# Designing an antibody against a Sphingomonadaceae chorismate mutase

The target is a chorismate mutase from Sphingomonadaceae, possibly one domain of a larger protein. The binder is an antibody Fv, made of heavy-chain and light-chain variable domains.

Target sequence: MTDQTLAELERIRKDIESLDHDIVALVARRLDLCRAVAPLKMSAGLEAHIPHRVQLVIDRWMSHAVERGINPELMRSICGQIIAEGETLQIEKMQQAESSS

Starting antibody: VH: DVQLQESGPSLVKPSQTLSLTCSVTGDSLTSGLWSWIRKFPGNRLEYMGYVNFEDRTNYNPSLKSRISITRDTSKNQYYLDLNSVTTEDTATYYCANIIHDYWGQGTLVTVSA VL: DIVLTQSPATLSVTPGNSVSLSCRASQSVSTVLHWYQQKSHESPRLLIKYATTRHSGIPSRFSGSGSGTDFTLSINSVETEDFGMYFCQQLSYNRFTFGGGTKLEIK

Structure prediction before any mutation:
Amino acid sequence: MTDQTLAELERIRKDIESLDHDIVALVARRLDLCRAVAPLKMSAGLEAHIPHRVQLVIDRWMSHAVERGINPELMRSICGQIIAEGETLQIEKMQQAESSS
Amino acid sequence: DVQLQESGPSLVKPSQTLSLTCSVTGDSLTSGLWSWIRKFPGNRLEYMGYVNFEDRTNYNPSLKSRISITRDTSKNQYYLDLNSVTTEDTATYYCANIIHDYWGQGTLVTVSA
Amino acid sequence: DIVLTQSPATLSVTPGNSVSLSCRASQSVSTVLHWYQQKSHESPRLLIKYATTRHSGIPSRFSGSGSGTDFTLSINSVETEDFGMYFCQQLSYNRFTFGGGTKLEIK
């Protein structure tokens, strides 16, 4: 393996690590917004889990994946896990609000 | 249950515009890639293009100058317009959502003088 | 511009025997390749998605394999209802194309 090949590999790895930081930050921001929606759902009489809304979001992620040449089943799995965590955070916030009253 | 149904003329004259409607029931157009596919005599399939849930389109390059795919979410319909048709455009036309494998039954359109 | 080449164009088989259908892509499509069946006067029916995953309700005698450029649909113990056209389709980013098809017919 040449020194030039090793240097190129290291450059790509650093770019990947920078993207990893951004991906985690965007997921964290999305989860913050999910938490912020909880009191609005309570005021509207909605539960944290809304099945057809969940399906709509997943379908949109899968559509984006297809457009970008990404396996849409990968995006279904990732999106599903992020939604499940967001719902957990909403339930926790809703329970805190009920306990404080 | 989701159903897709093509409608439009079965006969179109050369040089005219072929216009088809896909009516969708049981789901909404607010997600997915809403596609048109055609089957020529001799069983060759051609992917024509799609409109997505944000009104972005992607067209087969061979059709790019002649094709328009649009949607109307209030009617839950999407449309194909194919301009300047020739007899080579004679085919069975399908609407489809390829994410979920929903297909219409297909409609035969003949281009003939 | 991804071209999918299916072979053979026609495959004659006695029911009960097994067959393999080939689809070759002109450039890599990773695993984003589907197999469809189309019988006369019907819409295409999805059999295998993402090269290897059977779609819901598809009998286990259908299986898919391959990645990159070479893909195979296998039918173990062909039944009379299996005769018809078989198409591969690739769904790589904005390059949606179909293969030319293989006709499966009774020997």

Residues are numbered sequentially along each chain, without an antibody numbering scheme. The site runs along a target helix carrying Leu56, Asp59, Arg60, Met62, Ser63, His64, Val66 and Glu67, through a loop at Gly69, Ile70 and Asn71, and into another helix at Pro72 and Glu73.

All structures and outcomes here are predictions, with no affinity measurements behind them. Each variant is built on and compared with the template, the best design up to that point.

## Heavy-chain Phe53 to Leu

What happens when leucine replaces this CDR-H2 phenylalanine?

Result: The variant is strongly disfavored by the calculation, and the template stays. Phe53 lies against the target's Arg60, Ser63 and His64, whereas the leucine variant cannot be placed with confidence. Leucine is also hydrophobic, so the loss probably concerns shape: a flat ring can rest against arginine and histidine in a way a branched chain cannot.

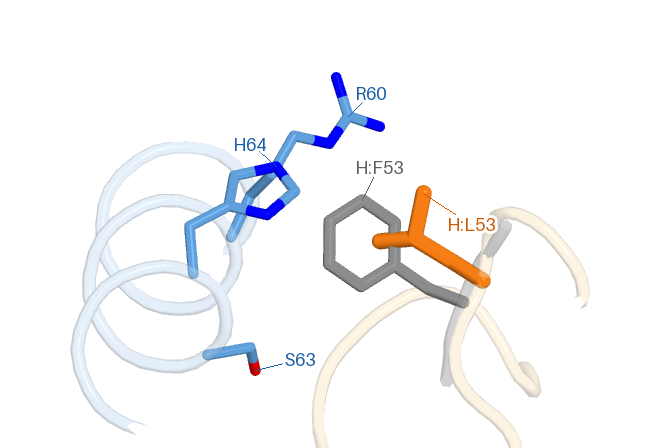
Heavy-chain Phe53 to Leu beside target Arg60, Ser63 and His64, with the old side chain gray, the new one orange and target residues blue. In every panel, a dashed line is a polar contact in that particular model; only those that persist from model to model count as bonds in the text.

## Heavy-chain Thr30 to Asp and Gly32 to Asn

How does the design respond to these two CDR-H1 replacements?

Result: The calculation favors the pair, which becomes the template. Both positions keep their backbone hydrogen bonds, from 30 to the target's Arg60 and from 32 to its Ser63. Asn32 also rests against the target's Asp59 and hydrogen-bonds to it, which glycine has no side chain to do. Asp30 may suit the positive charge of Arg60, but neither replacement can be credited alone.

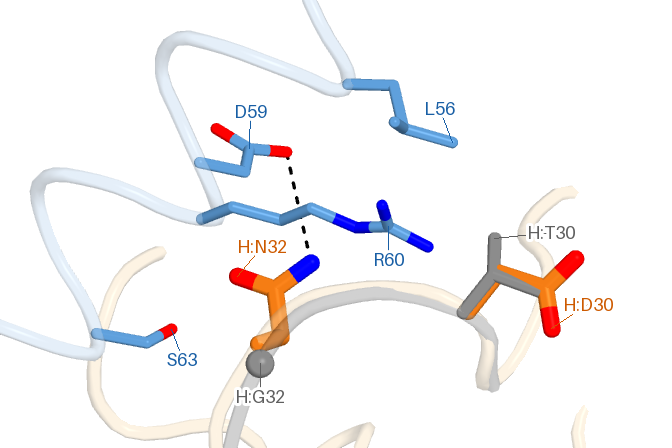
Heavy-chain Thr30 to Asp and Gly32 to Asn near target Leu56, Asp59, Arg60 and Ser63.

## Heavy-chain Leu33 to Ser

What does serine do at this CDR-H1 position?

Result: This replacement is heavily disfavored and is dropped. Leu33 spans the target's Ser63, Val66 and Glu67, and with serine no reliable complex emerges. A short polar side chain presumably leaves this central patch of the helix uncovered.

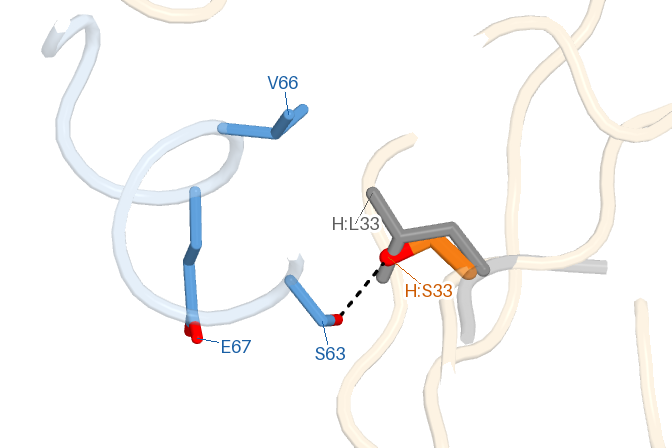
Heavy-chain Leu33 to Ser with target Ser63, Val66 and Glu67.

## Heavy-chain Leu33 to Ile, Tyr50 to Asn and Phe53 to Asn; light-chain Asn94 to Glu

How do these four replacements fare together?

Result: The calculation strongly disfavors them, so the template stands. The antibody binds in a different modelled pose. Ile33 keeps only the target's Glu67 from leucine's patch, and Asn53 leaves phenylalanine's site to graze the target's Arg68. Heavy-chain Tyr50 and light-chain Asn94 both hydrogen-bond to Glu67 in the template, but their successors make no lasting contact. Losing two rings and bringing an acid toward Glu67 could each contribute.

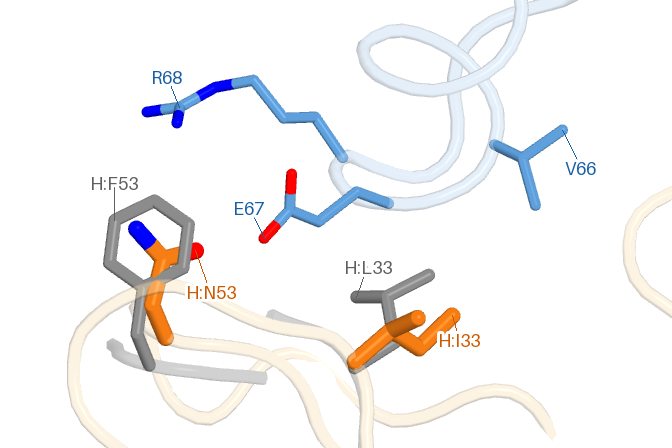
Heavy-chain Leu33 to Ile and Phe53 to Asn near target Val66, Glu67 and Arg68, with the template overlaid on the variant's pose.

## Heavy-chain Phe53 to His and Ile99 to Phe

What comes of histidine in CDR-H2 with phenylalanine in CDR-H3?

Result: The combination is disfavored by a wide margin and set aside. No dependable pose remains to show the fate of Phe53's contacts, or of Ile99's contact with the target's Met62. Histidine is smaller and more polar than the ring it replaces, while phenylalanine may crowd the space beside Met62. Either could be responsible.

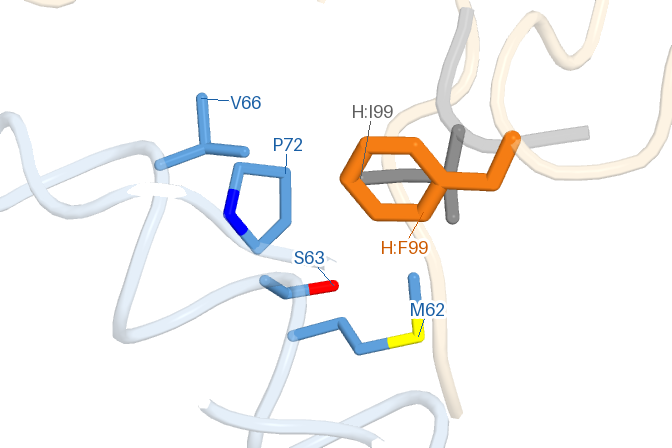
Heavy-chain Ile99 to Phe with target Met62, Ser63, Val66 and Pro72.

## Heavy-chain Asn32 to Leu and Asn52 to Lys

What follows when these two asparagines are replaced?

Result: The calculation sharply disfavors the variant, leaving the template unchanged. Asn32 hydrogen-bonds to the target's Asp59 and Asn52 to its Glu67, but the variant's placement is uncertain. Leucine's side chain cannot hydrogen-bond, and lysine, although opposite in charge to Glu67, may be too long for the space.

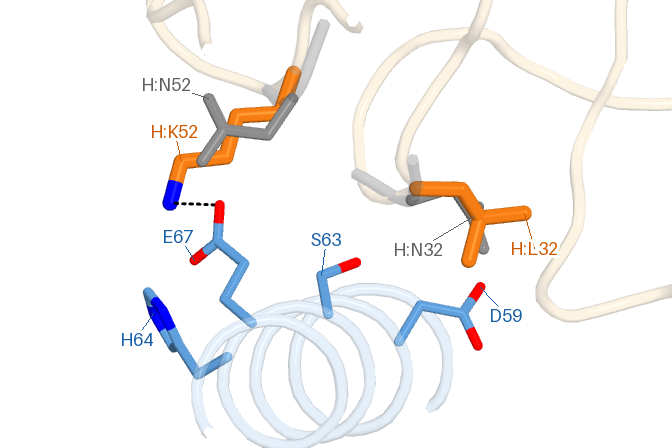
Heavy-chain Asn32 to Leu and Asn52 to Lys near target Asp59, Ser63, His64 and Glu67.

## Heavy-chain Ser31 to Ile, Leu33 to Pro and Phe53 to Trp; light-chain Tyr50 to Leu

How does this set of hydrophobic replacements compare with the template?

Result: It is strongly disfavored and goes no further. In the template, Ser31 brushes the target's Leu56, Asp59 and Arg60, Leu33 and Phe53 cover the helix, and light-chain Tyr50 lies on the target's Asn71, Pro72 and Glu73. The variant has no trustworthy pose. Proline could distort CDR-H1 and tryptophan could be too bulky, though the effects cannot be separated.

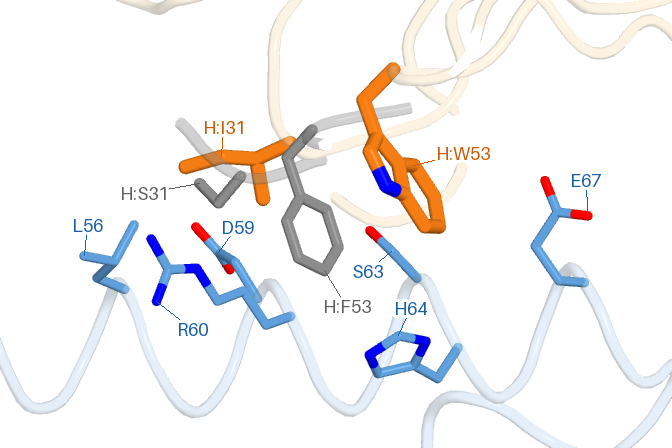
Heavy-chain Ser31 to Ile and Phe53 to Trp with target Leu56, Asp59, Arg60, Ser63, His64 and Glu67.

## Light-chain Phe96 to Leu

What is the effect of leucine at this CDR-L3 position?

Result: The replacement is favored by the calculation and enters the template. Phe96 touches the target's Val66; Leu96 has no persistent target contact, and light-chain Leu91 meets Val66 instead. A salt bridge between light-chain Lys49 and the target's Glu73 disappears. The smaller residue may let the loop settle differently, but the contacts do not clearly explain the gain.

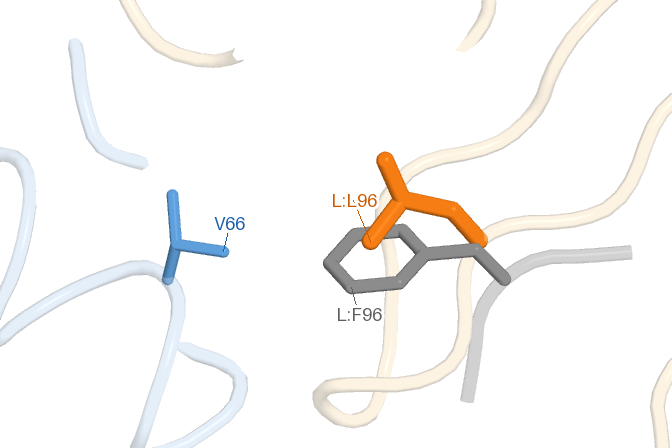
Light-chain Phe96 to Leu beside target Val66.

## Heavy-chain Phe53 to Leu, with light-chain Leu96 in place

How does this replacement behave in the current template?

Result: Again the calculation strongly disfavors it, and Phe53 is kept. Without the ring against the target's Arg60, Ser63 and His64, the antibody finds no convincing position. Seeing this in two backgrounds strengthens the inference that the ring itself matters.

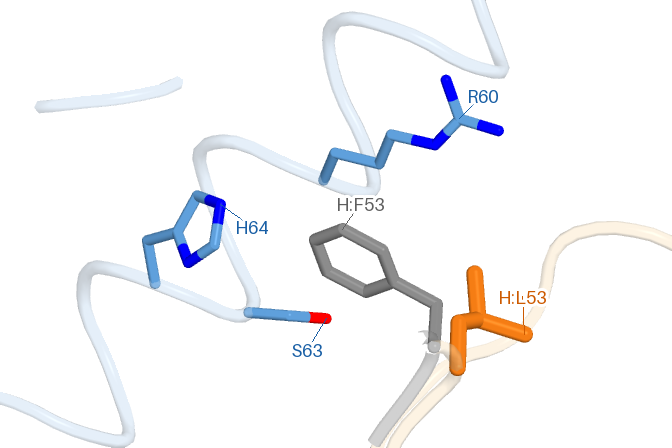
Heavy-chain Phe53 to Leu with target Arg60, Ser63 and His64.

## Heavy-chain Leu33 to Phe and light-chain Tyr50 to His

What happens with one replacement in each chain?

Result: The pair is heavily disfavored and is not retained. Leu33 fits against the target's Ser63, Val66 and Glu67, and Tyr50 in CDR-L2 covers its Pro72 and Glu73, but the variant cannot be reliably positioned. Phenylalanine may overfill the first site, or histidine may offer too little surface at the second.

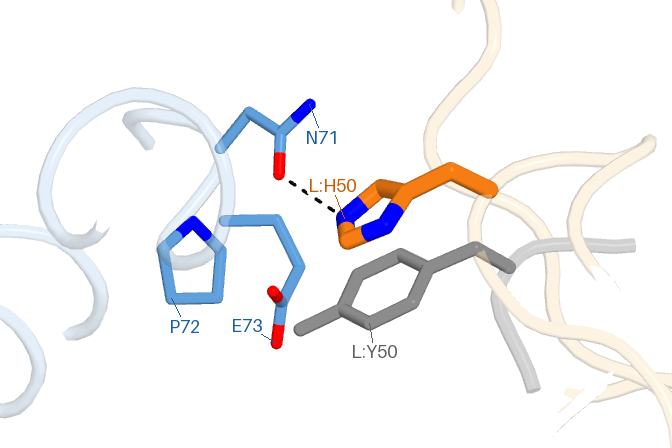
Light-chain Tyr50 to His near target Asn71, Pro72 and Glu73.

## Heavy-chain Asn52 to Ser and Asp101 to Ser

How do serines in CDR-H2 and CDR-H3 affect the design?

Result: The calculation favors this variant, making it the new template. Ser52 only skims the target's Glu67, giving up asparagine's hydrogen bond, and heavy-chain Asn32 loses its contacts with the target's Asp59. Position 101 has no stable target contact before or after. These changes do not account for the improvement, although removing a negative charge might help against a site with several acids.

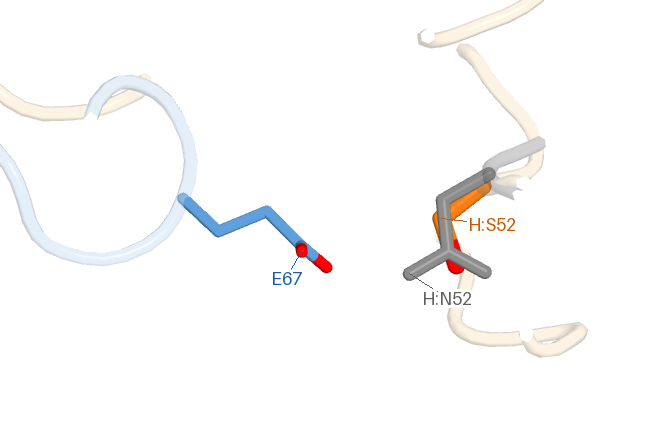
Heavy-chain Asn52 to Ser beside target Glu67.

## Heavy-chain Phe53 to Tyr

What does adding a hydroxyl to this ring do?

Result: The calculation is about neutral, so the template keeps phenylalanine. Tyr53 still lies against the target's Arg60 and His64, gaining a hydrogen bond to His64 while losing contact with Ser63. The shared six-membered ring probably explains why tyrosine is tolerated where leucine is not.

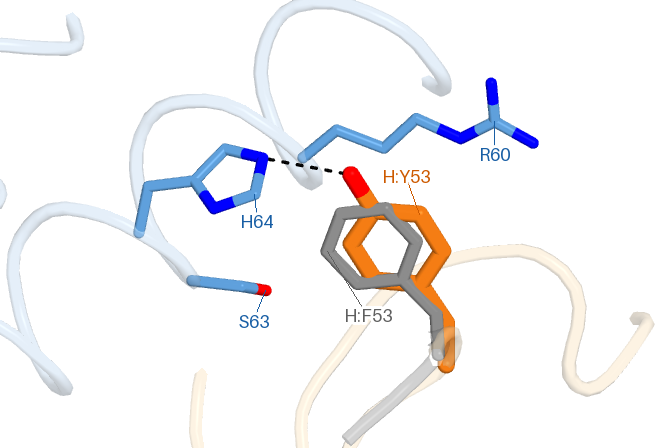
Heavy-chain Phe53 to Tyr with target Arg60, Ser63 and His64.

## Heavy-chain Ser31 to Asp, Leu33 to Ile and His100 to Arg; light-chain Tyr93 to Lys

What comes of three charged residues and an isoleucine?

Result: The variant is strongly disfavored by the calculation and discarded. Its pose is too uncertain to read. In the template, His100 hydrogen-bonds to the target's Asp59, Ser31 lightly touches that same acid, and Tyr93 grazes the target's Gly69. Asp31 might repel Asp59, and isoleucine, branching nearer the backbone, might not reproduce Leu33's fit against the helix. No single cause is isolated.

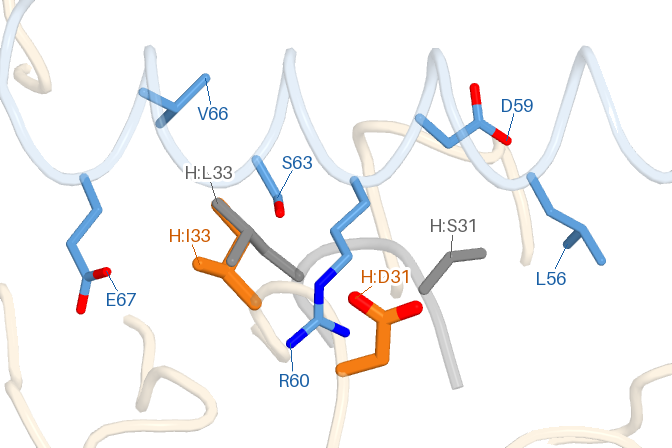
Heavy-chain Ser31 to Asp and Leu33 to Ile near target Leu56, Asp59, Arg60, Ser63, Val66 and Glu67.

## Heavy-chain Phe53 to Gln and Arg56 to Gln

How do two glutamines perform in CDR-H2?

Result: They are disfavored by a large margin, and the template holds. Gln53 rests on the target's Arg60 and hydrogen-bonds to its backbone, but lets go of Ser63 and His64. Arg56 forms a salt bridge with the target's Glu67, which neutral Gln56 scarcely reaches. Heavy-chain Ser31 gains contact with the target's Leu56, apparently too little to offset losing both a ring and a charge pair.

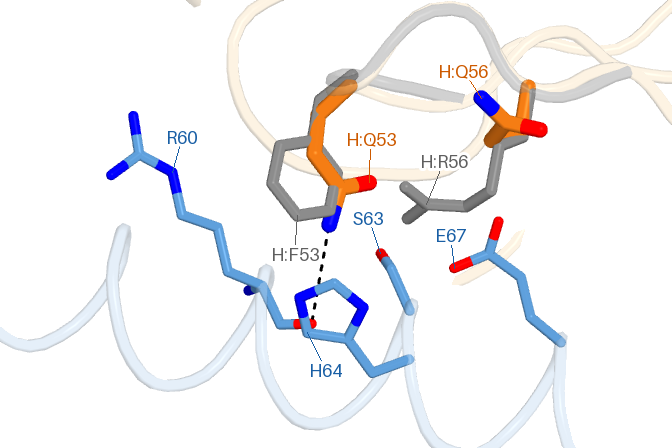
Heavy-chain Phe53 to Gln and Arg56 to Gln with target Arg60, Ser63, His64 and Glu67.

## Heavy-chain Ser31 to Pro

What does proline do at this CDR-H1 position?

Result: The calculation disfavors it, and serine stays. Pro31 presses on the target's Leu56, Asp59 and Arg60, which serine only brushes, and makes a backbone hydrogen bond to its Ser63. Heavy-chain Asn32 regains its bond to Asp59. However, the backbone bonds from heavy-chain Asp30 to Arg60 and from Asn32 to Ser63 both vanish. Proline's rigidity seems to reshape the loop at a cost greater than the new contacts repay.

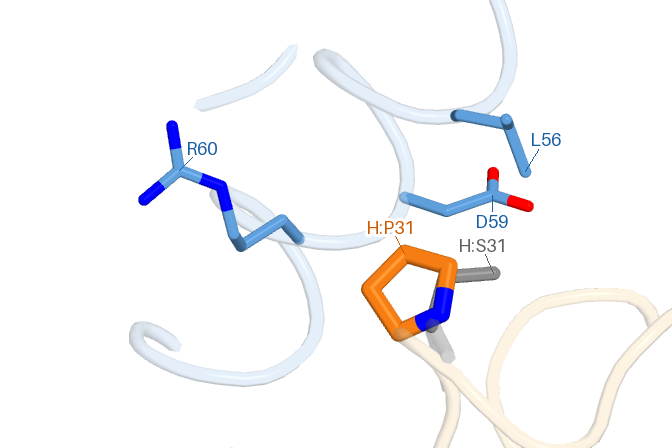
Heavy-chain Ser31 to Pro beside target Leu56, Asp59 and Arg60.

## Heavy-chain Tyr50 to Asp and Ser52 to Asp; light-chain Tyr50 to Glu and Leu91 to Val

What is the outcome of three acids and a valine?

Result: This set is heavily disfavored and left behind, with no credible pose. In the template, heavy-chain Tyr50 and Ser52 face the target's Glu67, light-chain Tyr50 covers its Pro72 and Glu73, and Leu91 meets its Val66. All three new acids would thus lie near target glutamates. Repulsion is a plausible cause, as is the loss of two aromatic surfaces.

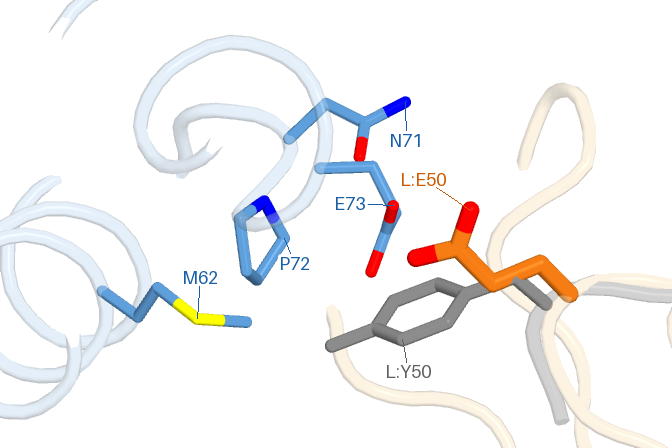
Light-chain Tyr50 to Glu near target Met62, Asn71, Pro72 and Glu73, with the variant overlaid on the template's pose.

## Light-chain Leu91 to Ile

What changes when this CDR-L3 leucine becomes its isomer?

Result: The calculation shows no real preference, and Leu91 remains. Leucine sits against the target's Val66, while isoleucine lightly touches both Val66 and Pro72. This nonpolar patch appears to accept either shape.

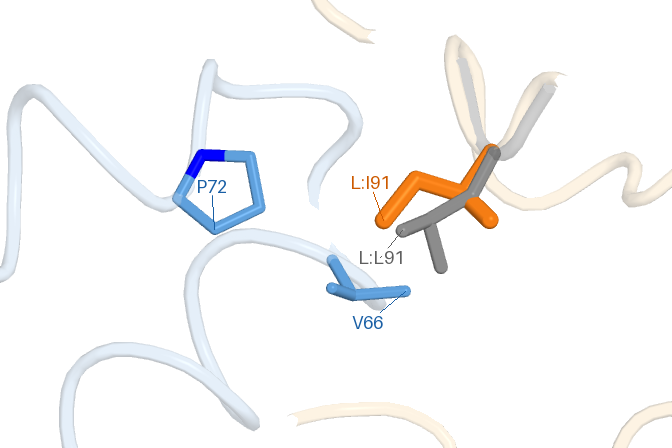
Light-chain Leu91 to Ile with target Val66 and Pro72.

## Heavy-chain Leu29 to Met and His100 to Asn; light-chain Leu91 to Ile and Ser92 to Leu

How does the design respond to these replacements across three loops?

Result: The variant is favored by the calculation, and all four are carried forward. Leu92 reaches the target's Ile70, a hydrophobic pairing that serine does not make. Asn100 gives up histidine's hydrogen bond to the target's Asp59, while heavy-chain Ile99 gains contact with Asp59 and heavy-chain Ser31 with the target's Arg60. Position 29 stays out of steady contact, and Ile91 again skims the target's Val66 and Pro72. Since Ile91 alone is about neutral, the others probably matter more; Leu92 is a plausible but unproven contributor.

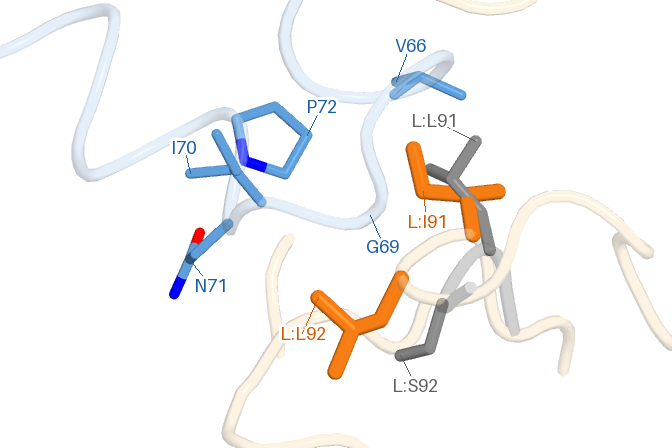
Light-chain Leu91 to Ile and Ser92 to Leu near target Val66, Gly69, Ile70, Asn71 and Pro72.

## The resulting antibody

That variant is the best overall, strongly favored over the starting antibody and with a confidently predicted interface. It carries heavy-chain Met29, Asp30, Asn32, Ser52, Asn100 and Ser101, and light-chain Ile91, Leu92 and Leu96.

Final antibody: VH: DVQLQESGPSLVKPSQTLSLTCSVTGDSMDSNLWSWIRKFPGNRLEYMGYVSFEDRTNYNPSLKSRISITRDTSKNQYYLDLNSVTTEDTATYYCANIINSYWGQGTLVTVSA VL: DIVLTQSPATLSVTPGNSVSLSCRASQSVSTVLHWYQQKSHESPRLLIKYATTRHSGIPSRFSGSGSGTDFTLSINSVETEDFGMYFCQQILYNRLTFGGGTKLEIK

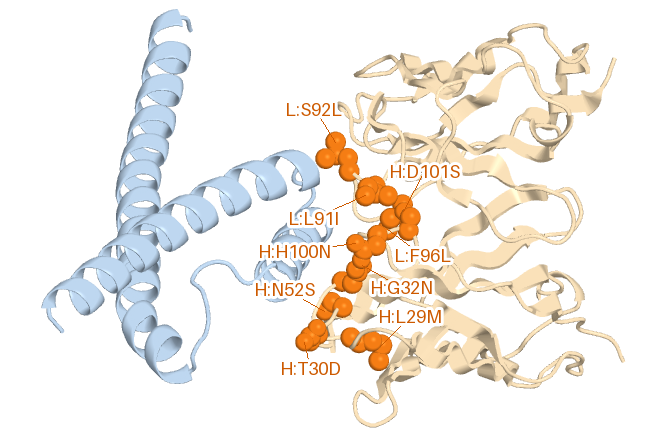
The whole final complex, with the target pale blue, the antibody pale orange and side chains that differ from the start as orange spheres.

## What this target wants from a binder

The predictions most clearly favor Phe or Tyr at heavy-chain 53, against the target's Arg60 and His64, and leucine at heavy-chain 33, across its Ser63, Val66 and Glu67. They also favor a CDR-H1 backbone that hydrogen-bonds to Arg60 and Ser63 from positions 30 and 32.

Other preferences rest on combined replacements and are less certain. Heavy-chain Tyr50 and Arg56 supply a ring and a positive charge for the target's Glu67, and heavy-chain Ile99 gives nonpolar cover to its Met62. Light-chain Tyr50 covers the target's Pro72 and Glu73, and light-chain Leu92 meets its Ile70. Nearby, light-chain 91 accepts Leu or Ile, and Leu is favored over Phe at light-chain 96.

The predictions argue against Pro at heavy-chain 31, Ser at 33 and Leu at 53, and more tentatively against acids facing the target's Asp59, Glu67 or Glu73. Extra hydrogen bonds are no guarantee of better predicted binding: favored variants give several up while keeping the central packing and backbone bonds intact.